The target is a bacterial cold shock protein.

Target sequence: MAVFLHSGCRTSGQNLREERKREAMPEGKVKWFNEQKGFGFIEKDEGGDVFVHYSAIQSSGFKTLYEGQRVSFEVQTGQKGPAAVNVKPI

Starting nanobody (numbered sequentially, not by an antibody scheme): QVQLQESGGGLVQAGGSLRLSCAASGSTIINYLMGWYRQAPGKQRELVAVIYDDFLYAADSVKGRFTISRDNAKNTVYLQMDSLRPEDTAVYYCNARDMDDPFIQYWGQGTQVTVSS

Structure prediction before any mutation:
């Protein structure tokens, strides 16, 4: 089990593929969010826009977002295209 | 299940106009978030405009030049594109998102818009 263990790869450099796989938690900035209709769009740091519904917001309180707010999220993907899920303020 | 068919794309000179149409079948689109997206070669698909109920949005890059509208009786969404620029060249896609279950969405096959200088 040599490659995946990469015992010599526990360097501070953090160049392991595992670290890059965790980058599946994209970050972005809320482009706009309409509280009355319950949806908006996030501008991803990688480029492009992704839809967000209020039900995907992970908050202990009021489920809303604000223009310019930094968020982390997951992108639900597939043949039907992306939507943000597990959206959290950061 | 919704099927979307775009039409109205083509070649146009800068400063010209086109109107894109997106005809929907299989379900009424009255409760859907309807939108236009575009993708230029080598770029990610970007939002152009959306319409839902009385809410309208157009991206800053097209605001004042592009207008989204819908005709519920014809089950059709339009994108009026005025003052076209070469940077508007892209494949334009229609999208329908079910606002009762927003992870359900449908895409058209796309229509090419080419703006020559």
């Amino acid at each position: 089990m040599a490659v995946f263990l990469h015992s010599g790869c526990r360097t501070s450099g953090q160049n392991l593929r595992e670290e890059r796989k965790r980058e599946a938690m994209p970050e972005g900035k809320v482009k706009w969010f309409n509280e009355q209709k319950g949806f908006g769009f996030i501008e991803k740091d990688e480029g492009g826009d992704v839809f967000v519904h209020y039900s995907a917001i992970q908050s202990s309180g009021f489920k809303t977002l604000y223009e310019g707010q930094r968020v982390s999220f997951e992108v639900q993907t597939g043949q039907k295209g992306p939507a943000a899920v597990n959206v959290k303020p950061i | 299940q919704v099927q979307l068919q775009e039409s109205g794309g083509g070649l146009v000179q800068a400063g010209g106009s086109l109107r894109l149409s997106c005809a929907a079948s299989g379900s009424t689109i009255i409760n859907y978030l309807m939108g236009w997206y575009r993708q230029a070669p080598g770029k990610q698909r970007e939002l152009v405009a959306v319409i839902y109920d009385d809410f309208l949005y157009a991206a800053d890059s097209v605001k004042g030049r592009f207008t989204i509208s819908r005709d519920n009786a014809k089950n059709t969404v339009y994108l009026q594109m005025d003052s076209l620029r070469p940077e508007d060249t892209a494949v334009y896609y229609c999208n329908a998102r079910d606002m009762d279950d927003p992870f359900i969405q449908y895409w058209g096959q796309g229509t090419q818009v080419t703006v020559s200088s």

All structures and changes in binding described here are computed predictions, and none was measured in the lab.

## Variant 1: Val50Ala + Asp53Phe

Both edits fell in the nanobody's CDR2, where Val50 lay against the target's Trp32 and Phe41, and Asp53 formed a salt bridge with its Lys37. Predicted binding was weaker, so the starting design stayed as the template, the best design so far and the base for the next edits.

No reliable placement was found for this variant. Shrinking a hydrophobic contact and removing a charge pair could each have been costly, but their effects could not be separated.

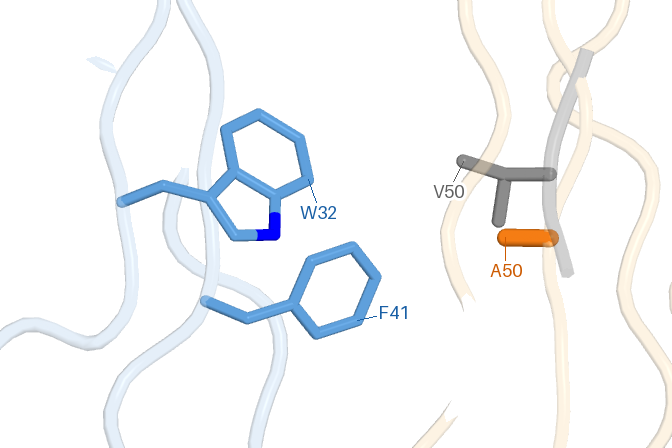
Val50Ala beside target Trp32 and Phe41, with the old side chain in gray, the new one in orange and target residues in blue. The close-ups each come from a single predicted structure, whose polar contacts are dashed; the description keeps to bonds found in a majority of the models.

## Variant 2: Leu33Ile + Asp53Pro + Gln105Leu

Leu33 in CDR1 rested on target Phe39 and Phe51, and Asp53 paired with target Lys37. Gln105 in CDR3 lay along the target's Lys80 and Gly81 and hydrogen-bonded to the backbone of Lys80 and Pro82. Computed binding went down, and the edits were dropped.

The binding pose was again uncertain. Proline cannot form a salt bridge and leucine has no side-chain hydrogen bonds to offer, so lost polar contacts were one possible cause.

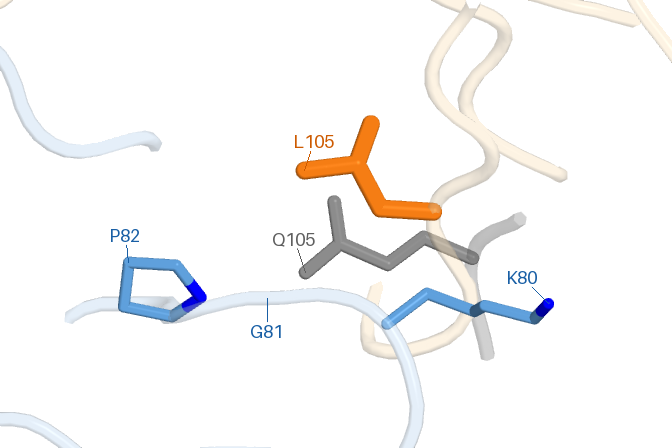
Gln105Leu near target Lys80, Gly81 and Pro82.

## Variant 3: Ile104His + Gln105Ser

In CDR3, Ile104 had no consistent contact with the target, while Gln105 bonded to the backbone of the target loop around Lys80. The modelled interface improved greatly, and this variant became the template.

His104 now lay against target Lys80, and Ser105 hydrogen-bonded to that residue's backbone, including through its own main chain. Nearby, the nanobody's Phe103 reached target Ala56. A shorter side chain at 105 may have let the backbones approach while histidine put an idle position to use, though neither edit was tested alone.

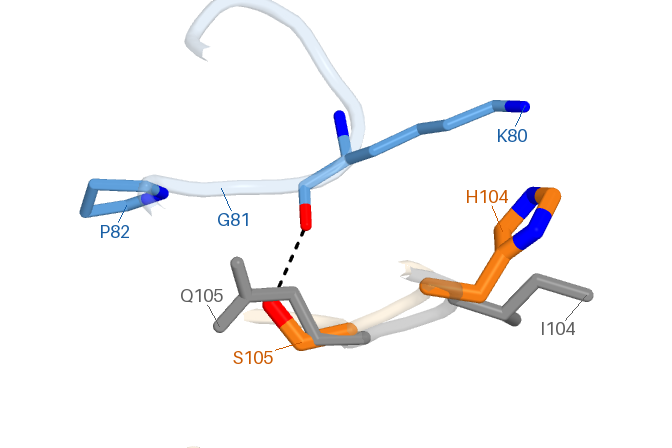
Ile104His and Gln105Ser with target Lys80, Gly81 and Pro82.

## Variant 4: Pro102Ile

Pro102 in CDR3 sat against Phe51 and His53 on a target strand. The swap was computed to be unfavorable and was not kept.

Ile102 touched the same residues, while its neighbor Phe103 left target Ala56 for Gln76. Replacing a rigid proline may have altered the loop, but the contacts did not clearly explain the loss.

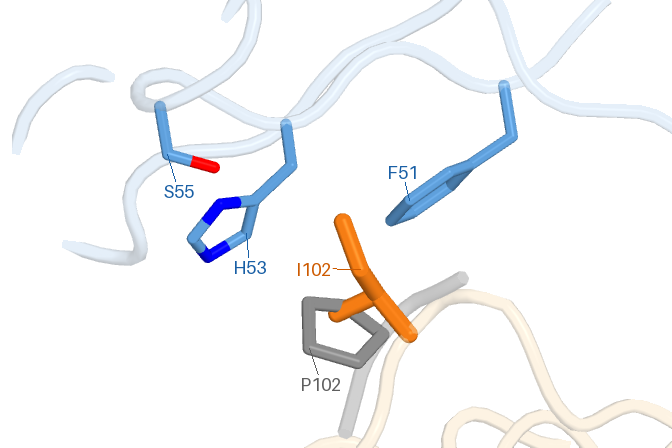
Pro102Ile beside target Phe51, His53 and Ser55.

## Variant 5: Arg97Met

Arg97 in CDR3 lay on target Phe51 and hydrogen-bonded to the backbone of target Pro82. This edit was expected to hurt binding, and the template stood.

Met97 kept the Phe51 contact but lost the hydrogen bond. Other contacts rearranged too: the nanobody's Leu47 lost its backbone bond to target Asp49, and Val50 came off target Trp32. Methionine mimics arginine's long hydrocarbon stem without its charged tip, which suggested that nonpolar contact alone was not enough here.

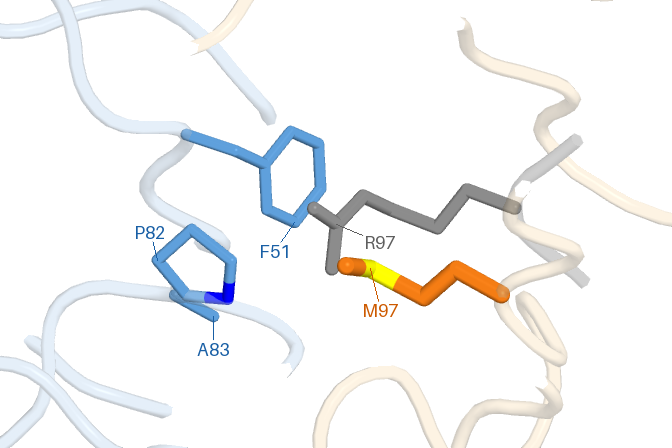
Arg97Met with target Phe51, Pro82 and Ala83.

## Variant 6: Arg97Asn + Phe103Ser + His104Arg

These CDR3 edits replaced Arg97, which linked target Phe51 and Pro82, Phe103, which covered target Ala56 and Val85, and His104, which touched target Lys80. Computed binding dropped sharply, so none was carried forward.

The prediction gave no trustworthy pose. Asparagine has much less reach than arginine, serine offers little hydrophobic surface, and an arginine at 104 would sit near a positive lysine. Any of these could have contributed.

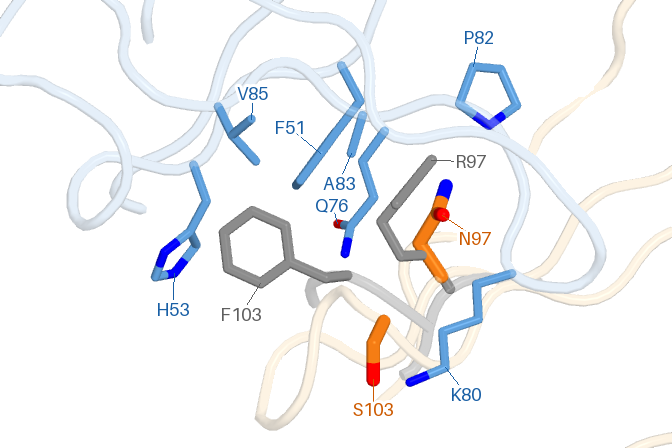
Arg97Asn and Phe103Ser laid onto the template's pose, with target residues including Phe51, Pro82 and Val85.

## Variant 7: Tyr57His + Arg97Asn + Ser105Ile

Tyr57 in CDR2 leaned on target Trp32, Arg97 spanned target Phe51 and Pro82, and Ser105 bonded to the backbone of target Lys80. Predicted binding was much weaker, leaving the template unchanged.

His57 stayed on Trp32 and added a hydrogen bond to it. However, Asn97 only grazed Phe51, and Ile105 touched Lys80 without bonding to it. The nanobody's Phe103 and His104 also lost target Ala56 and Lys80, respectively. The loosened CDR3 seemed the likeliest cause.

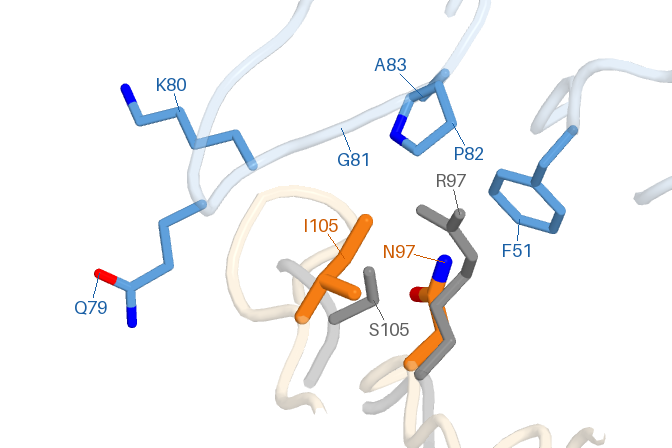
Arg97Asn and Ser105Ile with target Phe51 and the stretch from Gln79 to Ala83.

## Variant 8: Tyr57Glu

Tyr57, which rested on target Trp32, was this time changed alone. The edit was expected to help binding, and Glu57 entered the template.

Glutamate still lay against Trp32, so the contact did not require an aromatic ring. The gains appeared elsewhere: framework Arg45 made a main-chain hydrogen bond with target Asp49, and Tyr106 reached target Lys80, although framework Glu46 also came near the like-charged Asp49. A small resettling of the nanobody may have been responsible, since the contacts at 57 offered no explanation.

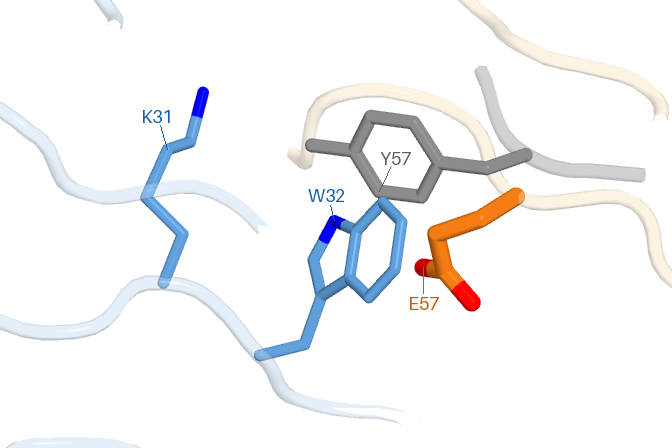
Tyr57Glu beside target Lys31 and Trp32.

## Variant 9: Arg97Gln + His104Asn + Ser105Asn

In the new template, Arg97 still held target Phe51 and Pro82 and His104 touched target Lys80, but Ser105 only brushed Lys80 and Gly81. The modelled interface deteriorated, and the variant was set aside.

Asn104 kept the Lys80 contact, and Asn105 bonded to that residue's backbone. Gln97 stayed on Phe51 without the bond to Pro82, while the nanobody's Pro102 and Tyr106 lost Phe51 and Lys80, respectively. As with methionine, giving up arginine at 97 may have outweighed any gains.

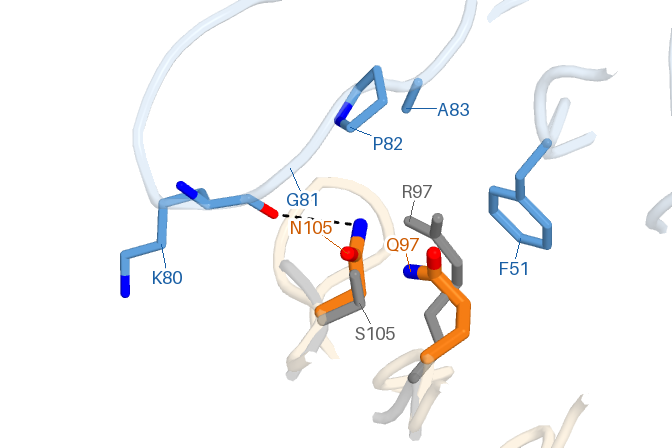
Arg97Gln and Ser105Asn with target Phe51 and Lys80 through Ala83.

## Variant 10: Glu57Arg + Pro102Ile

Glu57 lay on target Trp32, and Pro102 on target Phe51 and His53. Computed binding was essentially unchanged, so the template was retained.

Both new residues kept their predecessors' partners. The nanobody's Phe103 moved from target Ala56 to Gln76, and the recently gained Arg45 and Tyr106 contacts disappeared. Tolerance of a charge reversal suggested that position 57 needed no particular charge, although the edits could have offset each other.

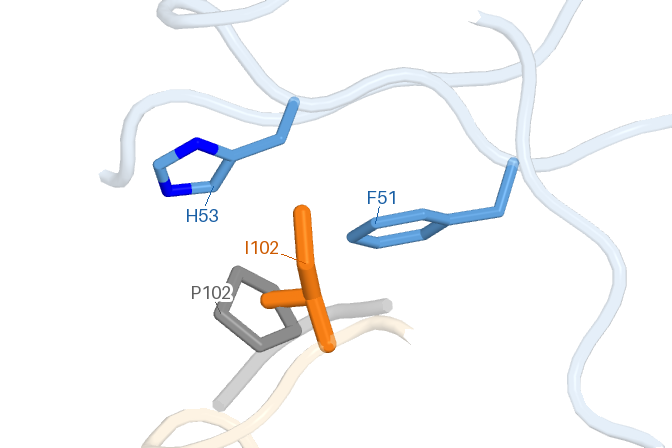
Pro102Ile against target Phe51 and His53.

## Variant 11: Phe103Leu

Phe103 in CDR3 covered the target's small hydrophobic residues Ala56 and Val85. With leucine there, predicted binding was about the same, and the template kept phenylalanine.

Leu103 made only light contact with target Gln76, Gly81, Ala83 and Val85. In this template, a smaller hydrophobic side chain was apparently sufficient.

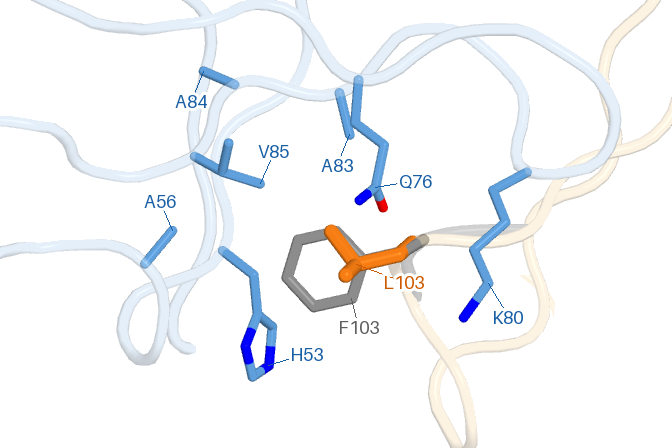
Phe103Leu among target residues including Ala56, Gln76, Ala83 and Val85.

## Variant 12: Leu33Asp

Leu33 in CDR1 sat against the rings of target Phe39 and Phe51. The change was computed to be strongly unfavorable and was discarded.

The variant had no dependable pose. Aspartate probably removed a central hydrophobic contact and also put a charge where water would be excluded, with no partner to compensate.

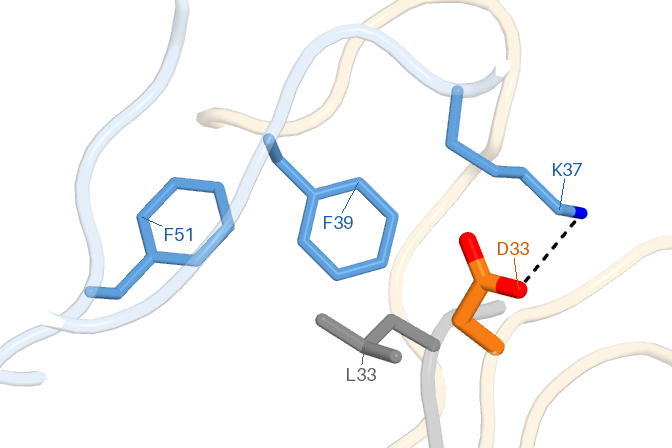
Leu33Asp near target Lys37, Phe39 and Phe51.

## Variant 13: Asp54Ile + Phe103Met + Ser105Ala

Asp54 in CDR2 formed a salt bridge with target Lys37, Phe103 covered target Ala56 and Val85, and Ser105 skimmed target Lys80 and Gly81. Together the edits were expected to hurt binding, and the template did not change.

Ile54 found no lasting partner, Met103 lay on target Ala83, and Ala105 just reached target Gln79. The lost salt bridge was a plausible cause, but it was not isolated from the other changes.

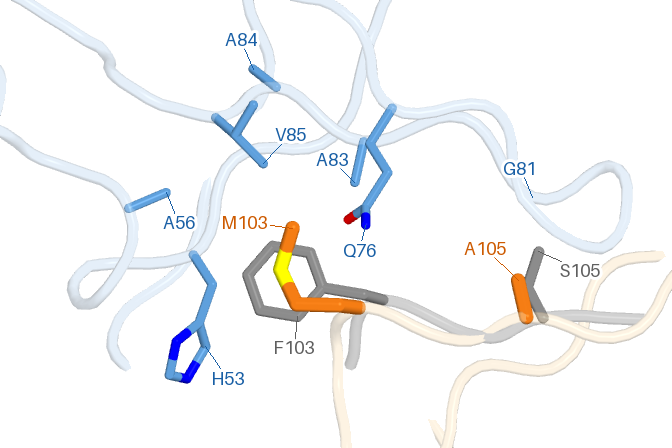
Phe103Met and Ser105Ala with target residues including Ala56, Gly81, Ala83 and Val85.

## Variant 14: Tyr52Glu + Arg97Tyr

Tyr52 in CDR2 lay against target Lys37 and Phe39, while Arg97 joined target Phe51 to the Pro82 backbone. Predicted binding weakened, and neither edit was kept.

Tyr97 reproduced both of arginine's contacts. Glu52, though, made only faint contact with Lys37 and Phe39, and the nanobody's Asp54 lost its salt bridge. That pointed toward CDR2, where a further acid replaced a useful ring, although losing arginine's charge might also have mattered.

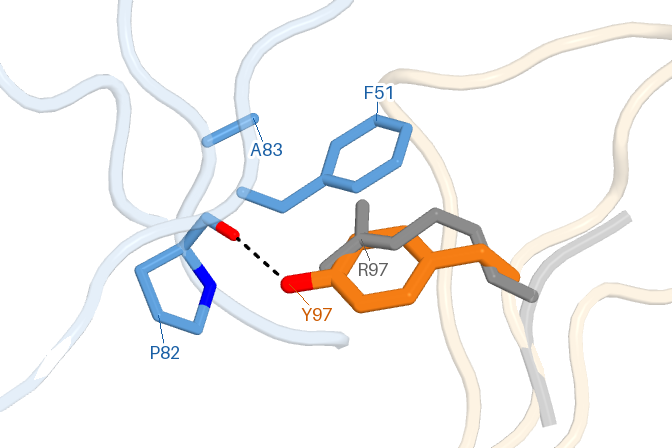
Arg97Tyr with target Phe51, Pro82 and Ala83.

## Variant 15: Glu57Arg + Pro102Ile + Ser105Ala

Glu57 touched target Trp32, Pro102 touched target Phe51 and His53, and Ser105 had only a marginal hold on target Lys80 and Gly81. Computed binding went up, and all three edits passed into the template.

Arg57 and Ile102 kept the old partners, while Ala105 formed a main-chain hydrogen bond with target Gln79. The nanobody's Arg97 gained a bond to the backbone of target Gly81, and framework Gln44 to that of target Glu46.

Variant 10 differed only in retaining Ser105, so alanine appeared to make the difference in this background. Its small size may have let CDR3 lie closer along the target loop, though it had not been enough to make variant 13 favorable.

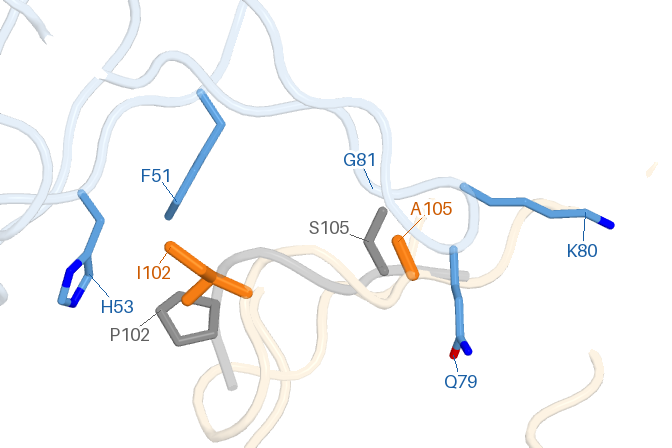
Pro102Ile and Ser105Ala with target Phe51, His53, Gln79, Lys80 and Gly81.

## Variant 16: Tyr52Asp + Phe103Arg + His104Lys

Tyr52 rested on target Lys37 and Phe39. Phe103 now lay against target Gln76, Ala83 and Val85, with main-chain bonds to Gln79 and Gly81, and His104 hydrogen-bonded to target Gln79. The modelled interface deteriorated, so the template stayed.

Asp52 formed a salt bridge with Lys37, but Arg103 scarcely reached Gln76 and Lys104 had no stable contact. The nanobody's Arg97 also let go of target Gly81. The new charge pair apparently could not make up for the lost ring contacts and backbone pairing.

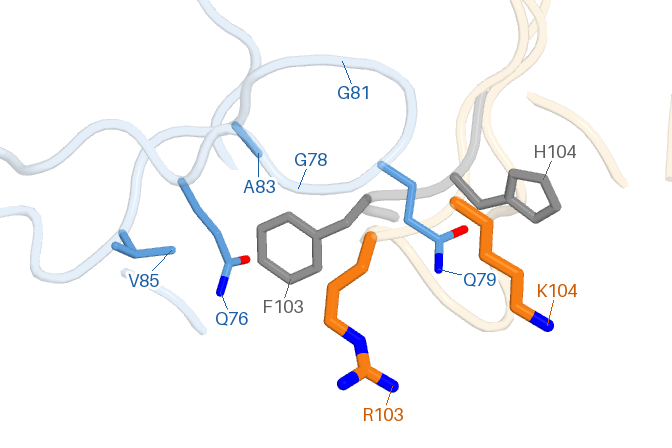
Phe103Arg and His104Lys with target residues including Gln76, Gln79, Gly81 and Val85.

## Variant 17: Ile29Val

Ile29 in CDR1 made no regular contact with the target. Shortening it left computed binding practically level, and the edit was not adopted.

Val29 also stayed clear of the target, as might be expected for a conservative change outside the interface.

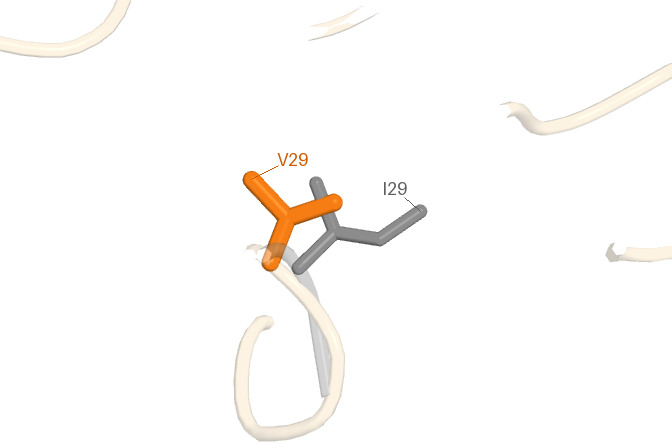
Ile29Val, with no target residue close enough to be drawn.

## Variant 18: Phe55Tyr + Arg57Leu + Phe103Ala

Phe55 in CDR2 touched target Trp32, Asn34, Lys37 and Phe39, and Arg57 lay on Trp32. Phe103 held the target's Ala83 and Val85 and the adjoining loop. The combination was computed to be unfavorable and was dropped.

The nanobody shifted on the target. Tyr55 now touched target Trp32 and Phe41, Leu57 moved to target Lys31 and Phe41, and Ala103 merely brushed target Lys80. Framework Asp60 gained a salt bridge with Lys31. Removing the large side chain at 103 may have freed the pose to slide, but the CDR2 edits could also have moved it.

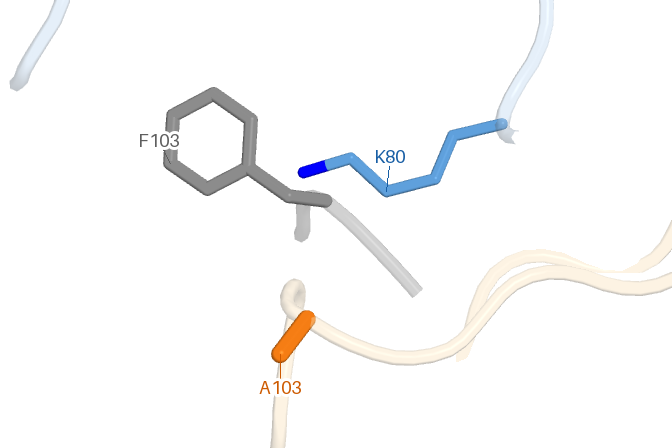
Phe103Ala near target Lys80, with the template laid onto the variant's pose.

## Variant 19: Phe103Gln

Phe103, with its ring against target Gln76, Ala83 and Val85 and its main chain paired with Gln79 and Gly81, was the only residue changed. Predicted binding was weaker, and phenylalanine remained.

Gln103 made only slight contact with target Gln76 and Lys80. The backbone pairing disappeared, as did the bonds from the nanobody's Arg97 to target Gly81 and from Gln44 to target Glu46. A hydrophobic side chain here probably helped hold CDR3 where its hydrogen bonds could form.

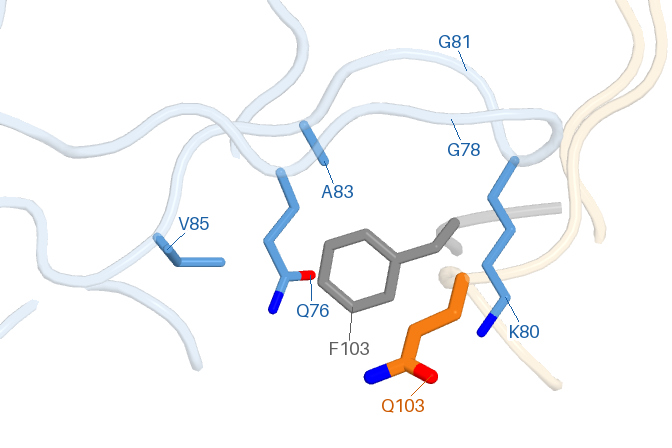
Phe103Gln among target residues including Gln76, Lys80, Ala83 and Val85.

## The resulting design

Variant 15 was the best overall, differing from the start by Tyr57Arg + Pro102Ile + Ile104His + Gln105Ala. Its interface was modelled with confidence, and its predicted binding was far stronger than the starting design's.

Final sequence: QVQLQESGGGLVQAGGSLRLSCAASGSTIINYLMGWYRQAPGKQRELVAVIYDDFLRAADSVKGRFTISRDNAKNTVYLQMDSLRPEDTAVYYCNARDMDDIFHAYWGQGTQVTVSS

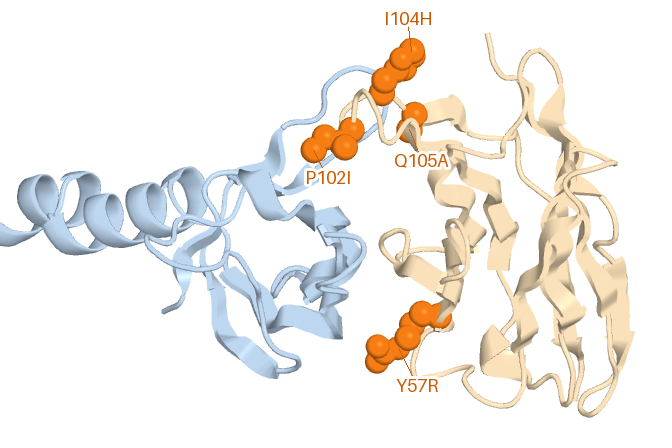
The final complex, with the target in pale blue, the nanobody in pale orange and the side chains that differ from the start as orange spheres.

## What the predictions favored

The predictions favored hydrophobic cover for the aromatic residues on the target's strands: Trp32, Phe39, Phe41 and Phe51. The nanobody supplied it through Leu33, Leu47, Val50, Tyr52, Phe55, Met99 and Ile102, although several of these were never tested alone. Beside that patch, its Asp53 and Asp54 paired with target Lys37. Position 57 accepted either charge, and position 29 mattered little.

Along the target loop from Gln79 to Pro82, the preference was for hydrogen bonds to the backbone. The best arrangement had arginine at nanobody position 97, a sizeable hydrophobic residue at 103, histidine at 104 and a small residue at 105. The predictions argued against an acid at 33, a polar residue at 103 or any tested replacement of Arg97 and, less conclusively, against losing Tyr52 or the CDR2 aspartates.